Scientist: The target is HicA, an mRNA interferase from Actinomycetes, and this sequence may be only one domain of it: MKLDKLIRTLRKIAKSHGAELVLVRHGASHDVVRLGTVQFTIPRHREINERTAKAIIRIAEGACR
The starting design is an antibody Fv, heavy chain and light chain: VH: EVQLQQSGAELVRPGSSVKISCKGSGYTFTDYLFNWVKQRPGQGLEWIGQIYLGDGDINYNGKFKGKATLTADKSSSTAYMQLSSLTSEDSAVYFCASTDNNYGGVLVFWGQGTSVTVSS VL: DIVLTQSPASLTVSLGQRATISCRASESVSRPYTNNLHWYQQKPGQPPKLLIYRVSRLASGIPARFSGSGSRTDFTLTINPVEADDVATYYCQQAFSVPYTFGGGTKLEIK

Predicted starting complex, target first:
């Protein structure tokens, strides 16, 4: 999955729950983000492994609960 | 009350080094991102870099690599910036600023500034 | 590096009028994340003070006469109505990519 698509998916999840995907800080090879009260990381690569992308989406869906 | 307290003004000679401190108080600093900003007299703001107290991770503005060195002491909630090989171009007010988790990477809290004057 | 160009460099308005300050980014600051464009106020001898974060969100304690708008590369800070306490220099700042960068500033004065 492309990074742009992953982030658009996460922003759509956030918007549908009245929340915002916030960039907290830049790490060496990843970004630290927050959705609601949940903080997690997104790899800074043009292409994201599908298993990793699904795990991140699952975290974001759980953060909105 | 949240506060960032910076060390006092510095008058130094060309070629020397100076180390500025920024101590946070009034909330938990274990996961805070400290930023450093330069402002020359009558000039705008220039971002130097940032250090994350949680793990010591650092990002520098490439213009300040070799000039500025960022460190932190997590146990005292204090961030440090050392400026080396000082020239008149380094004469400025230096601010520390930190983020709040609710705001993300936004510079919410600002120290009072530390004036550094390099004179020959 | 993302260059932020503010205009005008200085602005003089009458009390009670509207002040509009522009900030243009050399690249989009809204992709791939949310808009990471912020506004600060600075008075002489003081540190900067956060006014508006992520384009349009009002910081705690900031009066509603300050507002922000824009997207991608074009952003606006609006002060309406302008009051005497608003005499200051205003800066936009992006936190989308390292290095973080500031606009050159806009000095607001009252007639």
Where does the antibody sit, and how firm is our knowledge?

Colleague: Structures and binding outcomes alike are calculated here, never measured, so real binding remains unknown. Numbering runs sequentially along each chain. The modelled site on HicA combines a helix (D4, I7, R8, R11), strands (V22 to H26, then D31, V33, R34 and Q39) and nearby loop residues such as E20 and R44. It is a greasy strip edged with charge. In the starting model, heavy D55 and D57 form salt bridges with target R25, and heavy Y52 and L33 lie against it. Light R54 and R57 pair with target E20. Light Y33 covers I7, L21, L23 and V33, while light V98 and Y100 rest against H26. This design is our first template.

Scientist: I only have budget for variants that improve binding. Do three light-chain changes together qualify: P to L at position 32, A to T at 95 and F to A at 96?

Colleague: They qualify; predicted binding goes up, and all three enter the template. Light P32 touches target I7, and L32 still does. Position 95 only grazes L23 and H26 before and after. F96 has a backbone H-bond to H26 that is not seen with A96, while light T34 shifts from E20 to R11. Leucine is a flexible, greasy partner for I7, which may help, but the step cannot say which change matters.

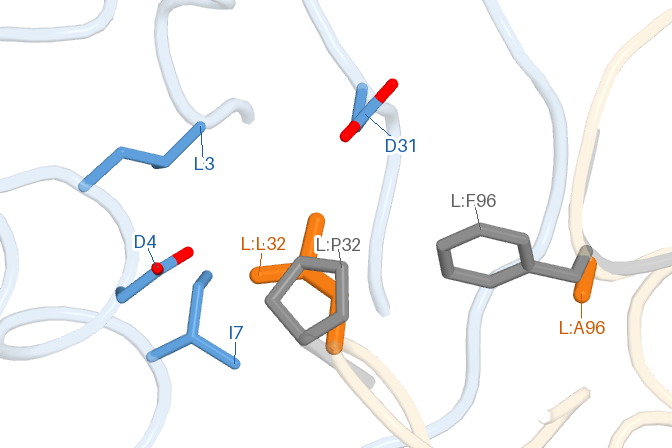
Light P to L at 32 and F to A at 96, old side chains gray, new ones orange, with target L3, D4, I7 and D31 in blue. Here and below, any dashes link polar atoms that lie close in one sampled model; only those that persist from model to model count as bonds in the text.

Scientist: Next come heavy Y to R at position 52, heavy G to N at 105 and light L to R at 32. Do they leave the antibody binding better or worse than the template?

Colleague: Far worse, by prediction, so the template stands. In it, heavy Y52 lies against target R25, heavy G105 shares backbone H-bonds with L23 and V24, and light L32 covers I7. The model can't place the three new residues reliably, so there are no new contacts to read. One likely problem is charge: R52 would bring a positive group towards R25. The separate contributions stay unknown.

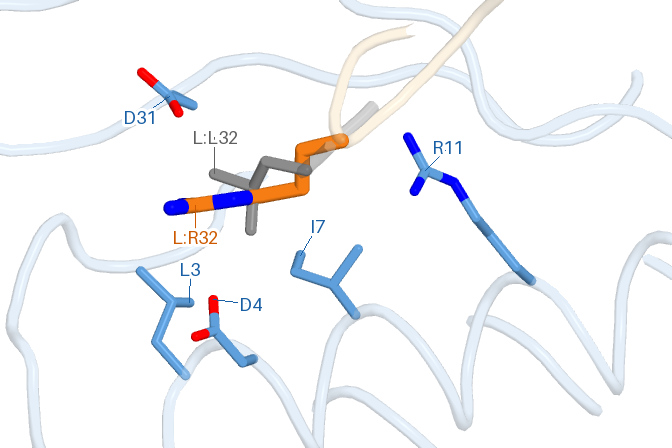
Light L to R at 32, with target L3, D4, I7, R11 and D31.

Scientist: Does heavy N to T at position 102 hurt or help?

Colleague: Neither; predicted binding is about equal, and the template keeps N102. This residue reaches target R34 through a backbone H-bond, and T102 does the same. Since the backbone makes that contact, the side chain probably matters little.

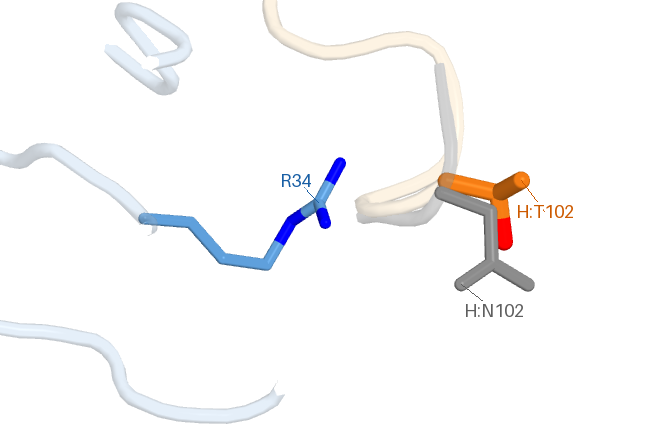
Heavy N to T at 102, with target R34.

Scientist: Does light L to V at position 32 qualify as an improvement?

Colleague: It doesn't; predicted binding goes down, and L32 stays. Both side chains rest on target I7. With V32, though, the model loses the heavy N102 backbone H-bond to R34 and the contact between light R54's side chain and E20. Valine is smaller than leucine, so it probably covers less of the greasy surface.

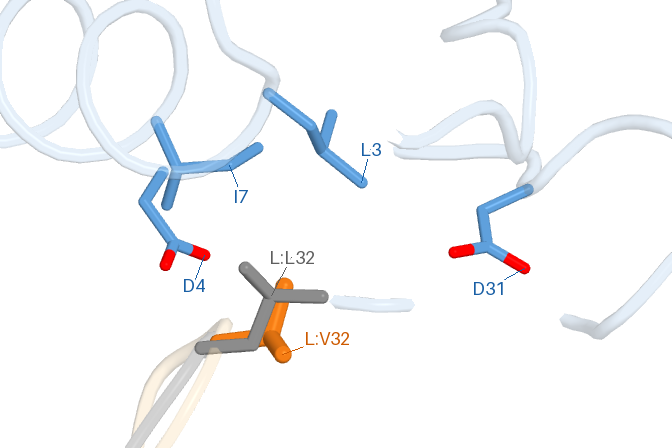
Light L to V at 32, with target L3, D4, I7 and D31.

Scientist: Tell me whether heavy G to T at position 105 leaves binding better or worse.

Colleague: Better, according to the prediction, so T105 joins the template. G105 meets the target strand only through its backbone, at L23 and V24. T105 keeps the backbone H-bond with L23 and adds a side chain that lies against both residues. Light R54 loses some contact with E20. The likely gain is a small side chain covering greasy surface that glycine leaves bare.

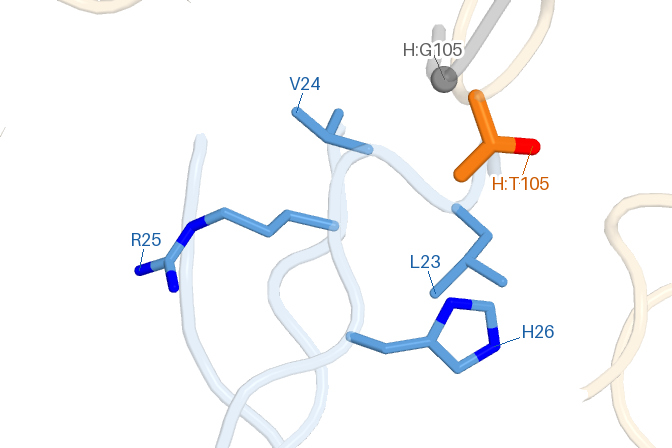
Heavy G to T at 105, with target L23, V24, R25 and H26.

Scientist: Now heavy T to S at position 99, heavy T to N at 105 and light A to L at 96. Do they hurt or help?

Colleague: They hurt; the combination is predicted to bind worse, and the template is unchanged. Position 99 has no steady target contact either way. N105 keeps its backbone H-bond with L23 but no longer covers V24. Light L96 retains the backbone H-bond to H26 that A96 makes in the current template. Asparagine is more polar than threonine, which may suit L23 and V24 less well, though the changes aren't separated.

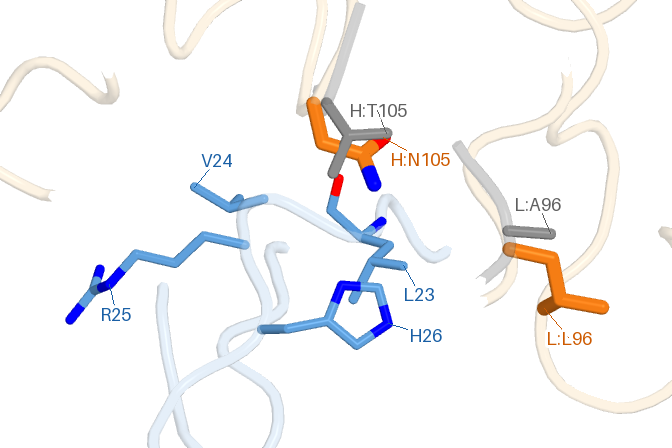
Heavy T to N at 105 and light A to L at 96, with target L23, V24, R25 and H26.

Scientist: Does heavy G to I at position 104 qualify?

Colleague: It doesn't; predicted binding falls sharply, and G104 stays. Glycine only skims target V22, L23 and V24, whereas I104 presses against all three. Even so, light Y33 loses its contact with L21 and light R54 loses V22. The added contacts alone would suggest a gain, so they don't explain the result. Perhaps the bulk of isoleucine disturbs the fit around it.

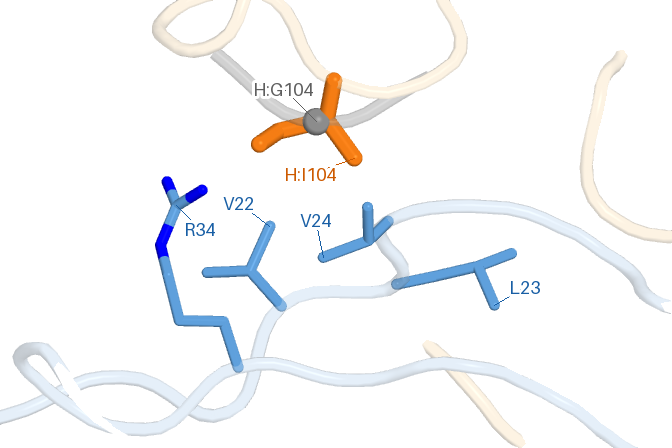
Heavy G to I at 104, with target V22, L23, V24 and R34.

Scientist: Is binding better or worse than the template with heavy N to D at position 101?

Colleague: Neither; it is predicted to be about equal, so N101 remains. N101 touches target V24, makes a backbone H-bond to R34 and has an H-bond to Q39. D101 keeps the first two and loses the Q39 bond. That bond seems to add little to the predicted binding.

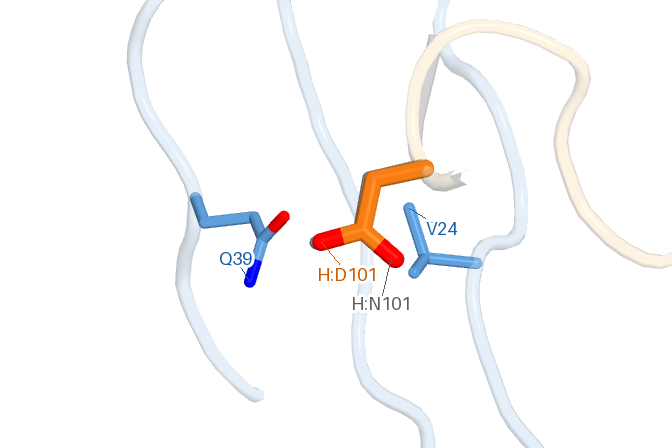
Heavy N to D at 101, with target V24 and Q39.

Scientist: What about heavy G to E at position 104, with light T to L at 95 and light V to T at 98: hurt or help?

Colleague: They hurt, and the predicted loss is large. The template keeps G104, T95 and V98. There, G104 and T95 make only light contact, while V98 rests against target H26. None of the new residues is placed reliably, so their contacts can't be compared. E104 would put a charge beside the greasy V22 to V24 stretch, a plausible fault but not an isolated one.

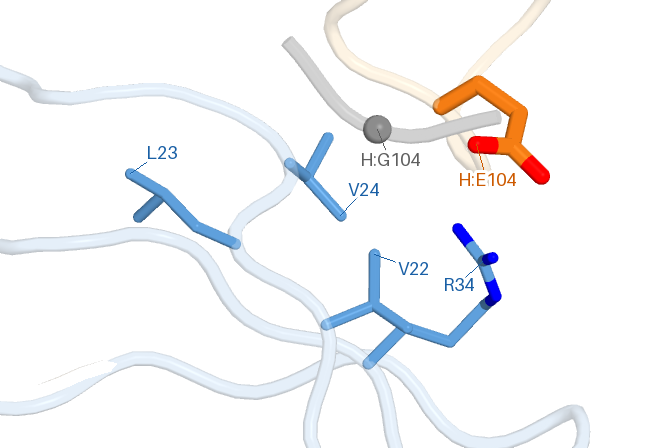
Heavy G to E at 104, with target V22, L23, V24 and R34.

Scientist: Do heavy G to T at position 104, heavy T to I at 105 and light N to I at 35 qualify together?

Colleague: They don't; predicted binding goes down, and none is kept. T104 gains contact with target V22 and V24, plus an H-bond to the backbone of L23. I105 covers L23 and R25 but loses the backbone H-bond with L23. Light N35 goes from grazing E20 to no steady contact, and light R54 loses its salt bridge with E20. That lost charge pairing may contribute, but the three changes can't be untangled.

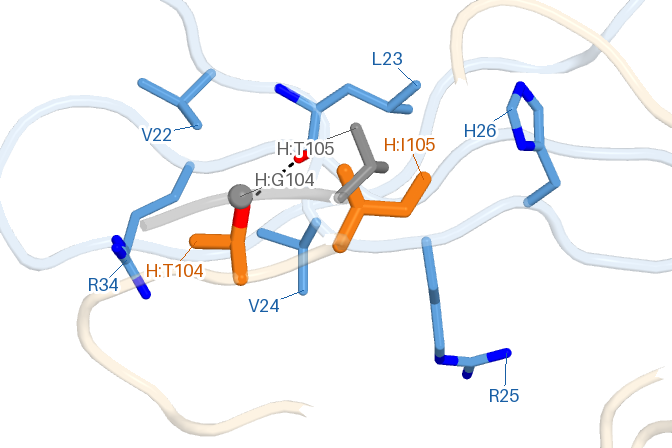
Heavy T to I at 105 and G to T at 104, with target V22, L23, V24, R25, H26 and R34.

Scientist: Does heavy Y to L at position 52 leave binding better or worse?

Colleague: Neither; the prediction is about equal, and the template keeps Y52. Both side chains lie against target R25. Leucine seems able to replace that contact without an aromatic ring.

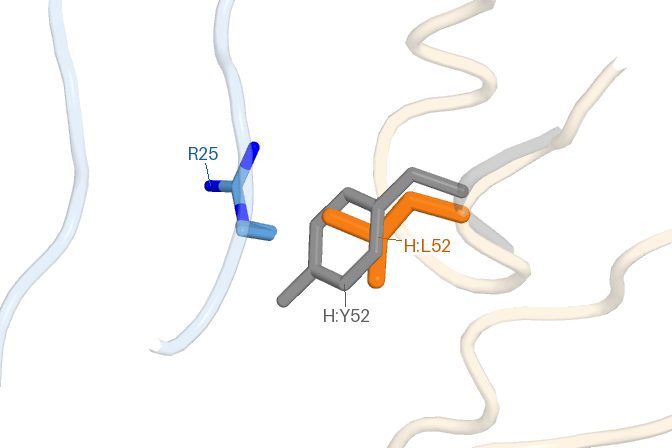
Heavy Y to L at 52, with target R25.

Scientist: Take heavy D to Y at position 55, heavy G to Y at 104 and light Y to F at 33. Hurt or help?

Colleague: They hurt; predicted binding is far worse, so the template stays put. Position 55 only skims target R25 before and after. Y104 covers V22, V24 and R34, where glycine makes slight contact. Light Y33 touches I7, L21, L23, D31 and V33, with an H-bond to D31; F33 turns up against I7, R8 and R11 instead. Light R31 gains a salt bridge with D31, but light R54 loses its own with E20. Phenylalanine lacks tyrosine's hydroxyl, so it can't replace the D31 bond, though the loss may have other sources.

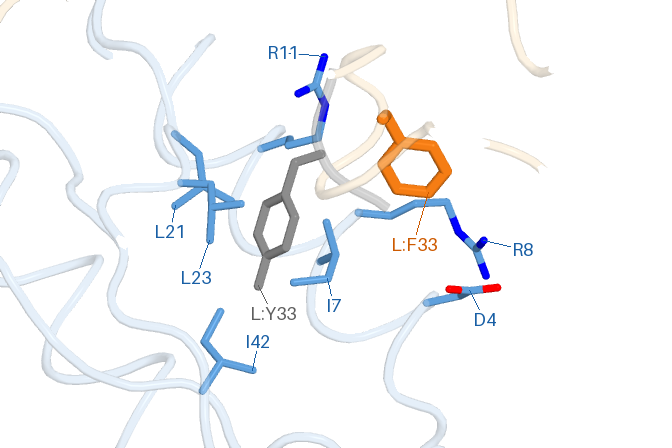
Light Y to F at 33, with target D4, I7, R8, R11, L21, L23 and I42.

Scientist: Does light Y to R at position 100 qualify?

Colleague: It doesn't; predicted binding drops a long way, and Y100 stays. The tyrosine lies against target H26 and H-bonds to it, whereas R100 hardly meets it. Heavy N59's H-bond to the backbone of H26 disappears too, as does heavy N101's backbone H-bond to R34. Arginine has no aromatic ring to lay against H26, which probably accounts for part of the loss.

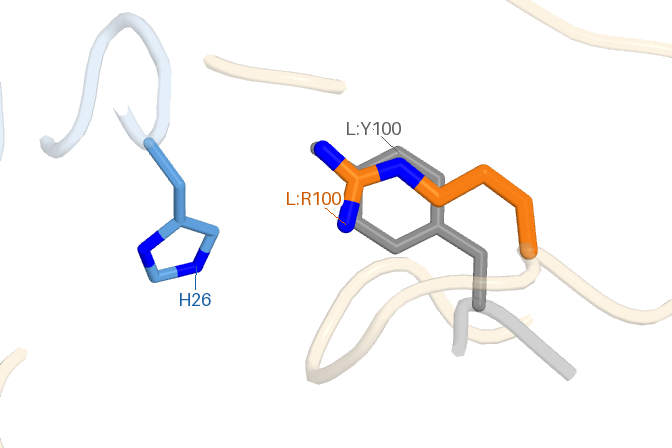
Light Y to R at 100, with target H26.

Scientist: Is heavy N to S at position 101 better or worse than the template?

Colleague: Neither; predicted binding looks about equal, and N101 is retained. S101 still touches target V24 and keeps the backbone H-bond to R34, but has no H-bond to Q39. As with aspartate here, losing that bond appears to cost little.

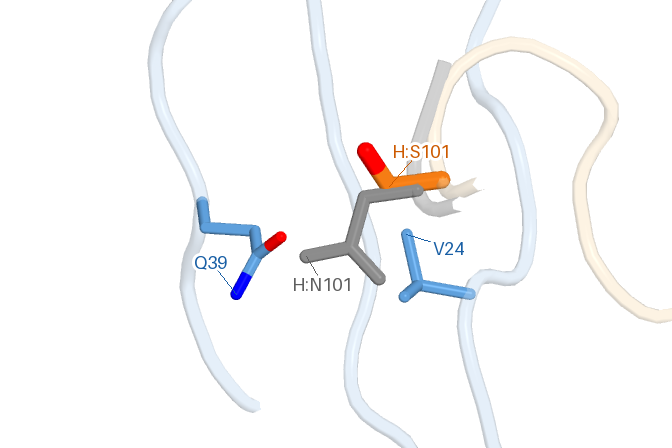
Heavy N to S at 101, with target V24 and Q39.

Scientist: Do heavy G to T at position 104, heavy T to I at 105 and light N to G at 36 hurt or help?

Colleague: They hurt; the set is predicted to bind worse and is dropped. T104 again contacts target V22 and V24 and H-bonds to the backbone of L23. I105 still covers L23, but loses V24 and the backbone H-bond. Light N36 merely grazes L23, and G36 has no steady contact. The lost backbone bond is a possible reason, not a proven one.

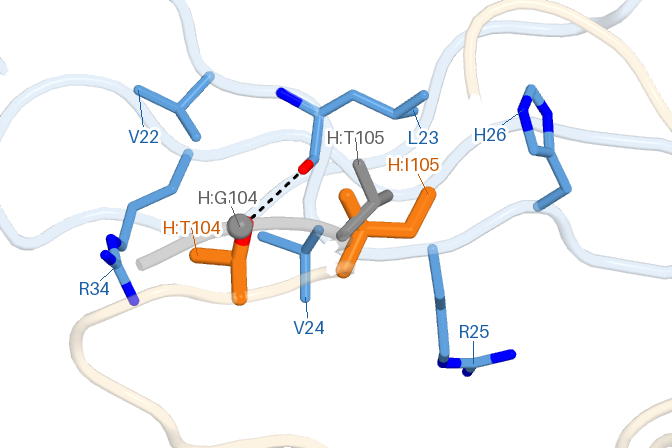
Heavy T to I at 105 and G to T at 104, with target V22, L23, V24, R25, H26 and R34.

Scientist: Does heavy T to E at position 105 qualify?

Colleague: It doesn't; predicted binding goes down by a large margin, and T105 stays. E105 keeps the backbone H-bond with target L23, lies against R25 and H-bonds to the backbone of H26. What it gives up is the side-chain cover on L23 and V24. A charged group is probably a poor substitute beside those greasy residues.

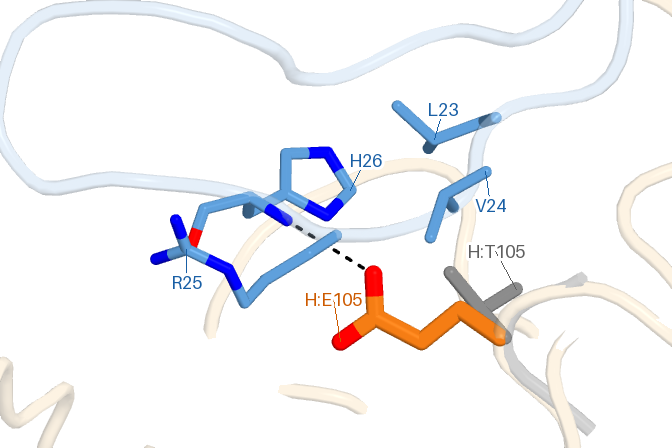
Heavy T to E at 105, with target L23, V24, R25 and H26.

Scientist: Consider heavy T to Y at position 105, light R to I at 54 and light R to K at 57. Better or worse?

Colleague: Far worse, the prediction says, and the template holds. In it, T105 covers target L23 and V24, while light R54 and R57 both form salt bridges with E20. The new residues have no dependable placement. I54 can't pair with E20 because it carries no charge, which may be part of the trouble; Y105 and K57 can't be judged separately.

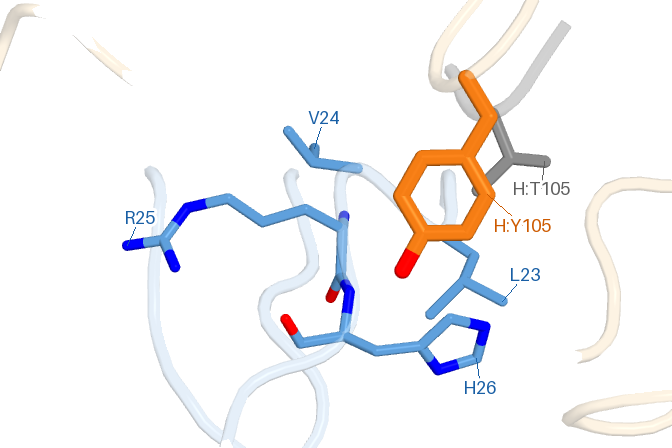
Heavy T to Y at 105, with target L23, V24, R25 and H26.

Scientist: Does light N to Q at position 36 hurt or help?

Colleague: It helps; predicted binding goes up, and Q36 enters the template. Yet Q36 only grazes target L23, just as N36 does. The visible shifts are nearby: light R31 now touches L23 and forms a salt bridge with D31, though it also sits near the like-charged R44. Light Y33 gives up L21, L23 and its H-bond to D31. These contacts don't settle why the change helps.

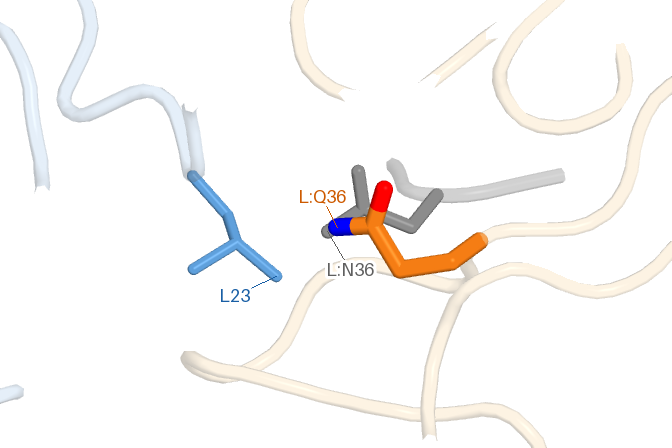
Light N to Q at 36, with target L23.

Scientist: Which design is the overall best, and how does it compare with the start?

Colleague: It is the template with Q36, predicted to bind far better than the start, with moderate confidence in its interface. It carries heavy T105 and light L32, T95, A96 and Q36: VH: EVQLQQSGAELVRPGSSVKISCKGSGYTFTDYLFNWVKQRPGQGLEWIGQIYLGDGDINYNGKFKGKATLTADKSSSTAYMQLSSLTSEDSAVYFCASTDNNYGTVLVFWGQGTSVTVSS VL: DIVLTQSPASLTVSLGQRATISCRASESVSRLYTNQLHWYQQKPGQPPKLLIYRVSRLASGIPARFSGSGSRTDFTLTINPVEADDVATYYCQQTASVPYTFGGGTKLEIK

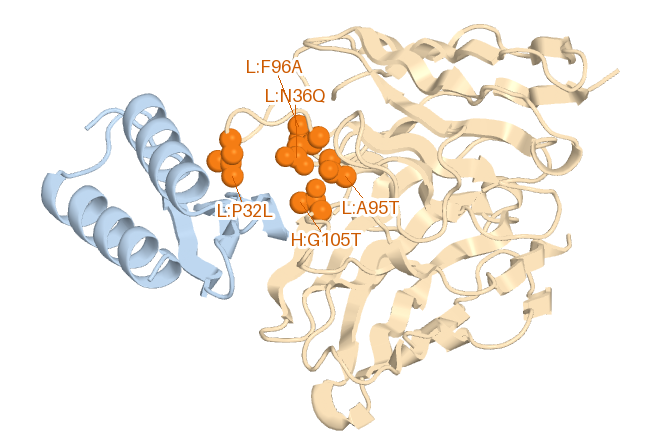
The whole final complex, target pale blue and antibody pale orange, with side chains that differ from the start as orange spheres.

Scientist: So what does this target want from a binder?

Colleague: The predictions favor a close fit on the greasy strand, with matched charges around it. At heavy 105, threonine suits L23 and V24: it beats glycine, and glutamate alone is far worse. Asparagine, isoleucine and tyrosine also lose there, but only alongside other changes. Keep glycine at heavy 104. Isoleucine alone is far worse, and every set with threonine, glutamate or tyrosine there loses, even when contacts increase.

On the light chain, leucine at 32 suits I7 better than valine does, and tyrosine at 100 should stay against H26. Glutamine at 36 is favored over asparagine, for reasons the contacts leave open. Positive side chains at light 54 and 57 match E20, and heavy D57 matches R25, but no step tests any of these alone.

Heavy 101 and 102 tolerate the changes tried, probably because their backbones make the lasting contact with R34. Heavy 52 accepts tyrosine or leucine against R25; arginine there appears only in a losing set, but its like charge is a sensible thing to avoid. Above all, don't judge a change by how many contacts it adds.